Variants of a nanobody against a ribbon-helix-helix protein

The target was a ribbon-helix-helix domain-containing protein from Alphaproteobacteria.

Target sequence: MLKKRSLVVAGHSTSVTLEEEFWVELKRIAALRGQSINQMAAEIDSDRAGNLSSALRVFVLEHLRNEARKD

Starting nanobody, numbered sequentially along the chain: ELQLVESGGGLVQAGGSLTVSCAASGRPLSRLVSGWSRQAPGKERELVAGIDYYDNIYYADTVKGRFTISRDNAKNTLYLQMNSLKPEDTAMYYCAAFNPREGTELRWYWGQGTQVTVSG

This is the structural model for those sequences.
Amino acid sequence: MLKKRSLVVAGHSTSVTLEEEFWVELKRIAALRGQSINQMAAEIDSDRAGNLSSALRVFVLEHLRNEARKD
Amino acid sequence: ELQLVESGGGLVQAGGSLTVSCAASGRPLSRLVSGWSRQAPGKERELVAGIDYYDNIYYADTVKGRFTISRDNAKNTLYLQMNSLKPEDTAMYYCAAFNPREGTELRWYWGQGTQVTVSG
Repeated sequence: MLKKRSLVVAGHSTSVTLEEEFWVELKRIAALRGQSINQMAAEIDSDRAGNLSSALRVFVLEHLRNEARKD
Repeated sequence: ELQLVESGGGLVQAGGSLTVSCAASGRPLSRLVSGWSRQAPGKERELVAGIDYYDNIYYADTVKGRFTISRDNAKNTLYLQMNSLKPEDTAMYYCAAFNPREGTELRWYWGQGTQVTVSG
């Protein structure tokens, strides 16, 4: 289910549209690291070549792949 | 409602070991992100160790190699085994949990804390 989400990135309010499962995974990853979701999103945003929603989805995918390989 | 109760704190000599426990009730820790934070007087609370529902584990650099986090799903209890303790580890240790699937609010649940004091 796609939903619009609000984030603060580099001091600016922005919105992304993400499926609930990607949002849940972003929250899990941020929580485990002791980061706010805004902090994590800002790090992802600083390195992106495309739009933020796409970068967040790709980050989740890559992170899950890395977690699976380490197990 | 999720409740978290820490125990096992106390006074220990530098170089010693101690295990603190966090008994959870109301919800299974196996479905949560959980962990330990600590706060020393005059300092900000810091995340020490975390474990999620995929069993990924995080440690702060200051404790890596000395502390071990674990979860017993049958007892719904979180543990922190602390070895090679230093006076700098003296702090109130808090159990915390987070449910990323919780609806409209991002809500961390915290225990009351258990004091760990490391004397030189």

All structures and binding outcomes here were predicted by computation, and none was measured.

The first step was Y54→H in the binder's CDR2, where the tyrosine hydrogen-bonded to target E25 and lay against target R28. The variant's predicted affinity was lower than that of the starting design, which remained the incumbent. Histidine still rested on R28 but made no bond to E25, probably because the shorter ring could not put a donor where the tyrosine hydroxyl had been.

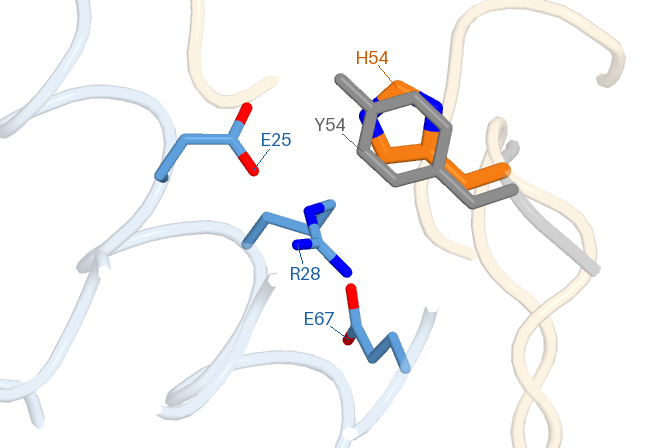
Y54→H, with the old side chain in gray, the new one in orange, and target E25, R28 and E67 in blue. In every panel, a dashed line is a polar contact in that particular model; the text counts only contacts that most of the models share.

Next door, Y53→H replaced another tyrosine that leaned on target R28. Introduced into the incumbent, it produced a loss in computed binding. The histidine also touched R28, so the contacts alone did not explain the result. The tyrosine ring may simply have been a better match for the arginine's flat guanidinium and aliphatic stem.

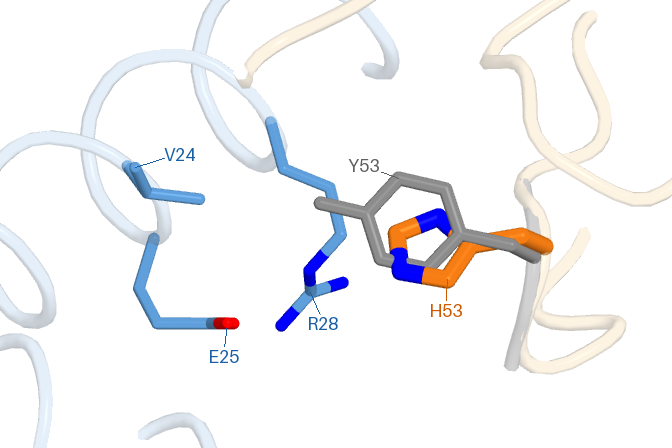
Y53→H beside target V24, E25 and R28.

N56→F changed a CDR2 asparagine that sat against target E67 and hydrogen-bonded to it. This variant was expected to bind more weakly than the incumbent. It could not be placed reliably on the target, so there were no new contacts to read. Phenylalanine cannot donate that hydrogen bond, and its bulk was plausibly unwelcome beside the glutamate.

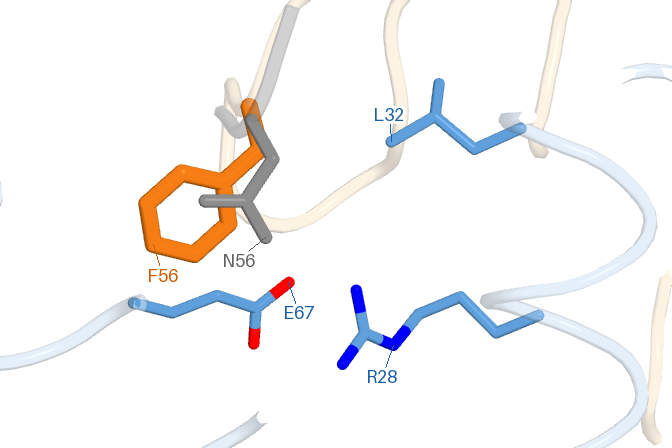
N56→F with target R28, L32 and E67.

With Y53→W, the binder tyrosine lying on target R28 became a larger aromatic. The prediction was for weakened binding relative to the incumbent. Tryptophan kept R28 and reached target V24, and binder Y54 settled against target E25, but binder P100 came away from R28. The indole seemingly won its extra contact at a neighbour's expense. Since histidine had also fared worse, the site appeared to prefer the size and shape of tyrosine.

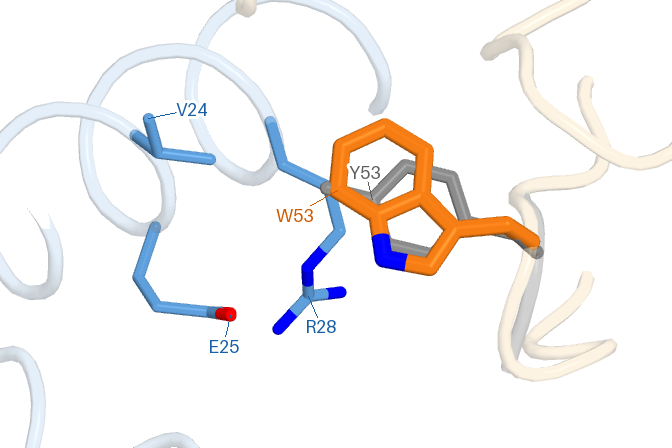
Y53→W near target V24, E25 and R28.

D52→K reversed a charge in CDR2. The aspartate formed a salt bridge with target R28 and nestled against both R28 and L32, though it also lay near the like charge of target E67. Modelled binding went down sharply, and no trustworthy bound arrangement emerged. The likely trouble was that a short acid paired with R28 had given way to a long base that would repel it.

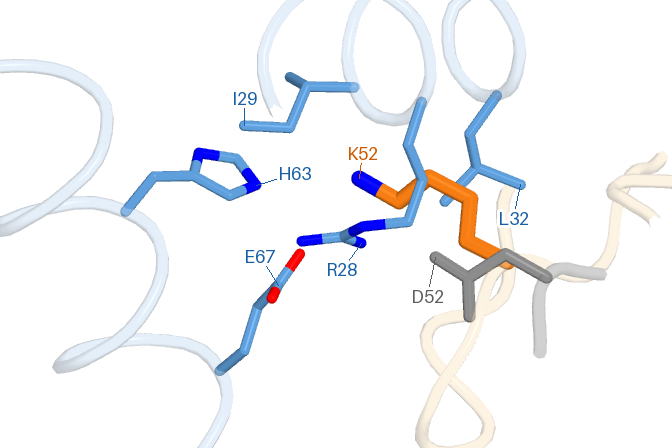
D52→K laid onto the earlier design's pose, with target R28, I29, L32, H63 and E67.

The next step, T104→D, altered a CDR3 threonine that had no consistent contact with the target. Predicted affinity was higher than the incumbent's, and this variant became the new incumbent. The aspartate formed salt bridges with K3 and R5 on the target's strand, along with a backbone hydrogen bond to target W23. Target E20 was close by, but pairing with the basic side chains presumably outweighed that repulsion and gave the loop an anchor beyond the helical surface.

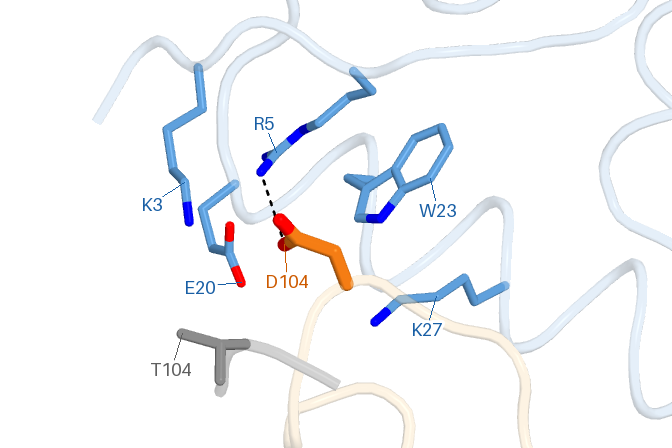
T104→D, with the old binder laid onto the new pose, among target K3, R5, E20, W23 and K27.

On that background, N56→R replaced the binder asparagine that hydrogen-bonded to target E67. The mutation brought a loss in predicted binding. Arginine lay along E67, bonded to its backbone and reached target D71 for a salt bridge. Elsewhere, binder Y54 gained contact with target E25, while binder V33 lost target A31. As with phenylalanine, a large side chain seemed a poor substitute for the compact amide, and a salt bridge to the very end of the target chain may have been worth little.

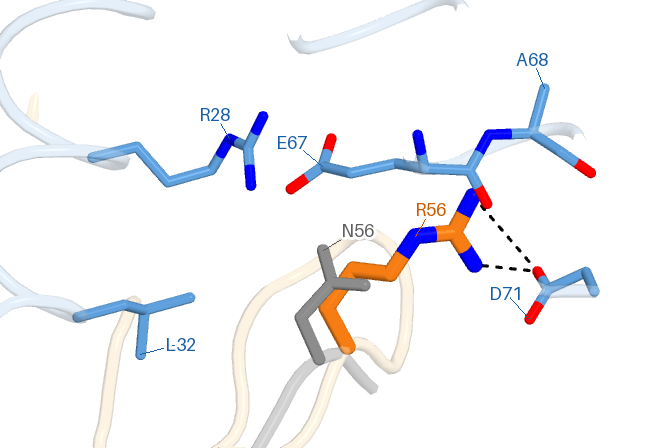
N56→R alongside target R28, L32, E67, A68 and D71.

G50→T added a side chain at a CDR2 position that only grazed target L32. The variant was expected to bind about on par with the incumbent and was not carried forward. Threonine pressed against L32 and hydrogen-bonded to its backbone, but binder V33 lost its own contact with that leucine, and binder D104 lost its backbone bond to target W23. The gains and losses apparently cancelled.

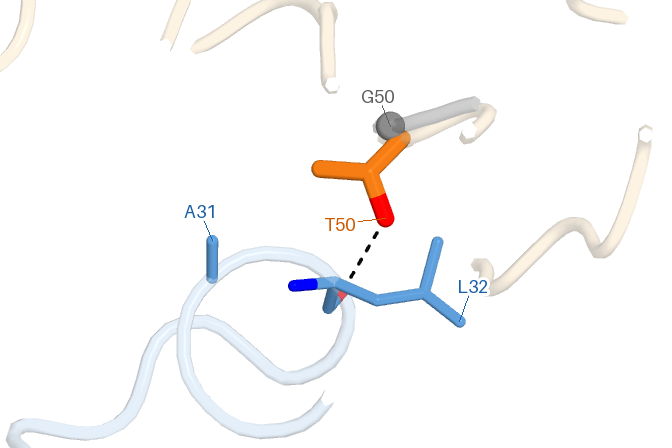
G50→T next to target A31 and L32.

D52→N swapped the binder aspartate paired with target R28 for its neutral amide. The computed verdict was greatly weakened binding, and the variant's position on the target was uncertain. Because asparagine is nearly the same size and shape as aspartate, this pointed to a need for the charge itself. Any relief from the repulsion with target E67 seemed far too small to compensate.

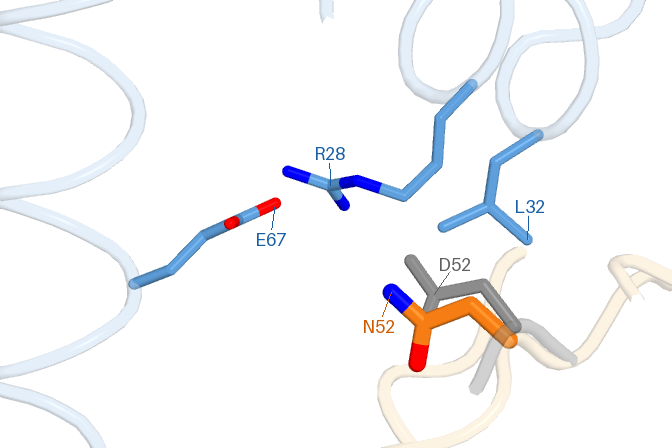
D52→N laid onto the earlier design's pose, with target R28, L32 and E67.

D52→E lengthened the same aspartate, seated against target R28 and L32, by one methylene. Predicted binding fell steeply relative to the incumbent. Glutamate retained the salt bridge and touched both residues, and it was no longer close to target E67. The only contact lost was between binder V33 and target A31, which hardly accounted for so large a drop. Perhaps the longer acid could pair with R28 only by straining the surrounding fit, so that reach mattered as well as charge.

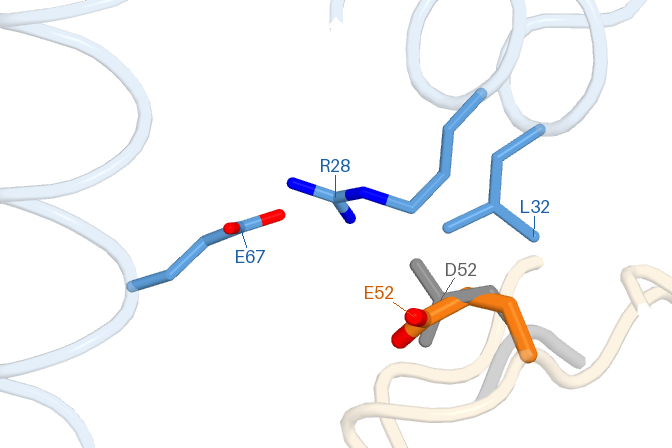
D52→E with target R28, L32 and E67.

In CDR3, R101→S removed an arginine that formed a salt bridge with target E21 and lay across target V24. The variant's modelled affinity was lower than the incumbent's. Serine merely brushed V24, and the backbone bond from binder D104 to target W23 disappeared, although framework L47 picked up target R33. Giving up the arginine's contacts and loosening the nearby anchor probably cost more than that addition returned.

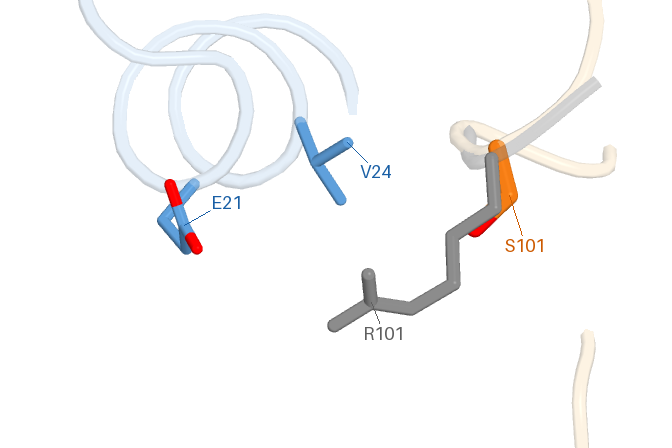
R101→S facing target E21 and V24.

F98→T exchanged a CDR3 phenylalanine resting on target K27 and A31 for a small branched residue. It produced a gain in computed binding, and the variant, now carrying both T104→D and F98→T, became the incumbent. Threonine scarcely reached A31. Binder L47 gained target R33, while binder P100 and R101 both left target V24, and R101 gave up its salt bridge to target E21. These contacts did not readily explain an improvement. Possibly removing the bulky ring let the nanobody settle differently on the helix, with its framework nearer the R33 end.

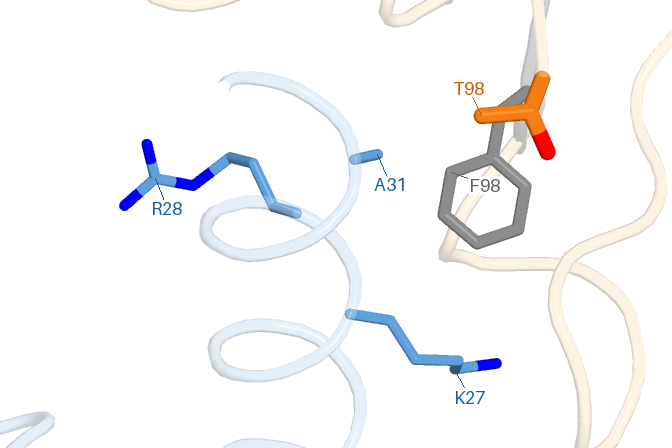
F98→T beside target K27, R28 and A31.

P100→G changed a CDR3 proline that now lay against target K27 and R28 and made a backbone hydrogen bond to K27. Weaker binding than the incumbent's was predicted. Glycine preserved the hydrogen bond, and binder E102 added a backbone bond to K27, but the ring's packing was gone. A more flexible loop would probably also have paid more to become ordered on the target.

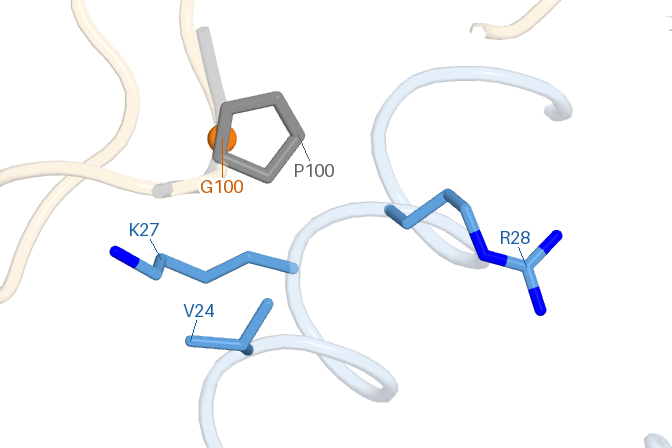
P100→G near target V24, K27 and R28.

The step R31→T fell in CDR1, at an arginine with no lasting contact to the target. The prediction was for essentially unchanged binding, and the incumbent stayed. Threonine did not engage the target either, which suggested that this side chain lay outside the working interface.

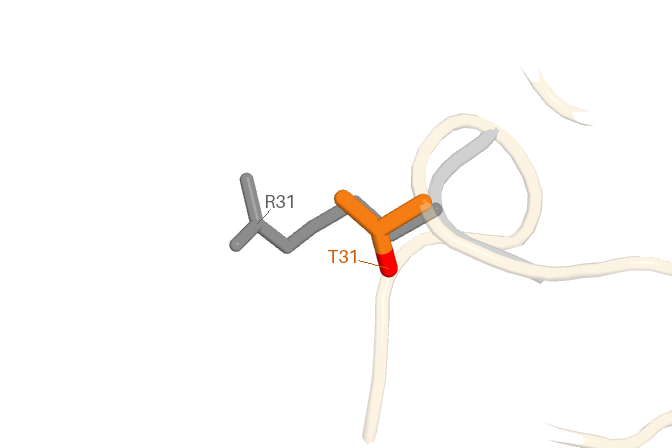
R31→T, with no target residue close enough to be drawn.

L106→D put an acid in place of a CDR3 leucine that covered target K27 and A31. Computed binding went down. Aspartate hydrogen-bonded to the backbone of target I37, and binder R101 regained target E21 and V24. However, the leucine's packing vanished, binder L47 lost target G34, and binder D104 lost its backbone bond to target W23. Despite the lysine's charge, its stem and the adjacent alanine likely offered a surface better suited to a hydrophobic partner.

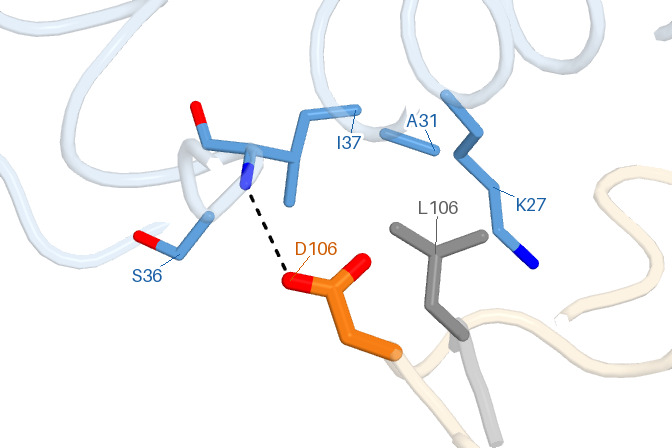
L106→D among target K27, A31, S36 and I37.

D52→Q substituted a longer, neutral amide for the binder aspartate that bridged to target R28 and touched target L32. Predicted affinity was far lower than the incumbent's, and the modelling gave no dependable placement. Glutamine changed both charge and length, and asparagine and glutamate had suggested that either change alone was costly.

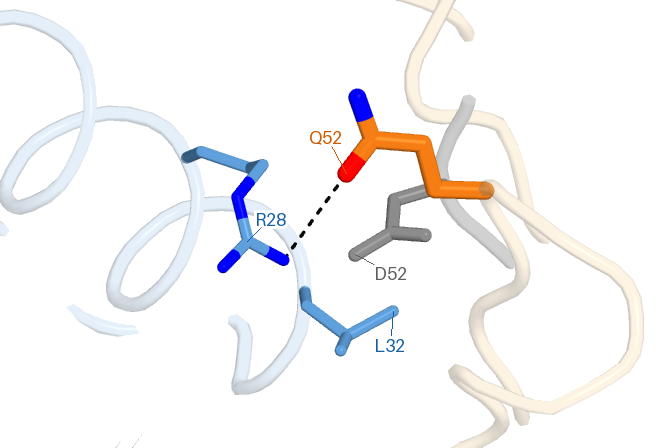
D52→Q beside target R28 and L32.

The best design overall was therefore F98→T + T104→D. It was predicted to bind far better than the start, with moderate confidence in its modelled interface.

Final sequence: ELQLVESGGGLVQAGGSLTVSCAASGRPLSRLVSGWSRQAPGKERELVAGIDYYDNIYYADTVKGRFTISRDNAKNTLYLQMNSLKPEDTAMYYCAATNPREGDELRWYWGQGTQVTVSG

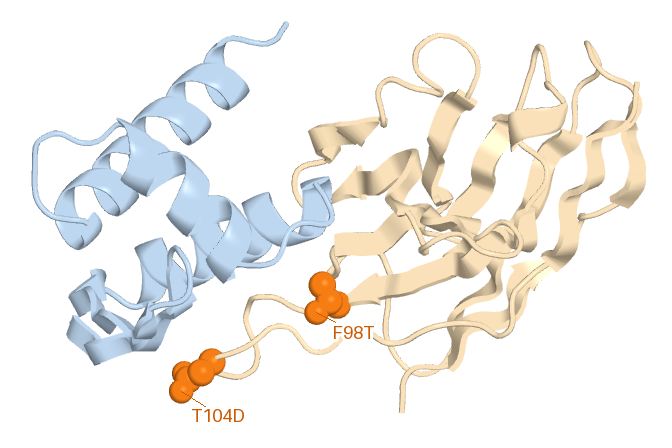
The whole final complex, with the target in pale blue, the binder in pale orange, and the side chains of F98→T + T104→D as orange spheres.

The predictions favored a binder that surrounded target R28 and the neighbouring A31 and L32. The most demanding position tested was binder 52, which needed both the charge and the short reach of aspartate. Tyrosines were preferred at binder 53 and 54, against R28, and a compact asparagine at 56, against target E67. Binder V33, L47, Y58 and W108 completed the packing along target A31 to G34, though none of them was varied.

In CDR3, the predictions favored aspartate at 104 facing target K3 and R5, proline at 100 against target K27 and R28, hydrophobic leucine at 106, and threonine over phenylalanine at 98. Arginine was preferred to serine at 101, although that comparison preceded F98→T, which released its contacts. Threonine at binder 31 or 50 made little difference. The changes to avoid were altering the charge or length at 52, resizing the tyrosine rings, adding bulk at 56, and stripping the nonpolar packing from 100 or 106. A new salt bridge or hydrogen bond was not enough to improve predicted binding where it came at the expense of the existing fit.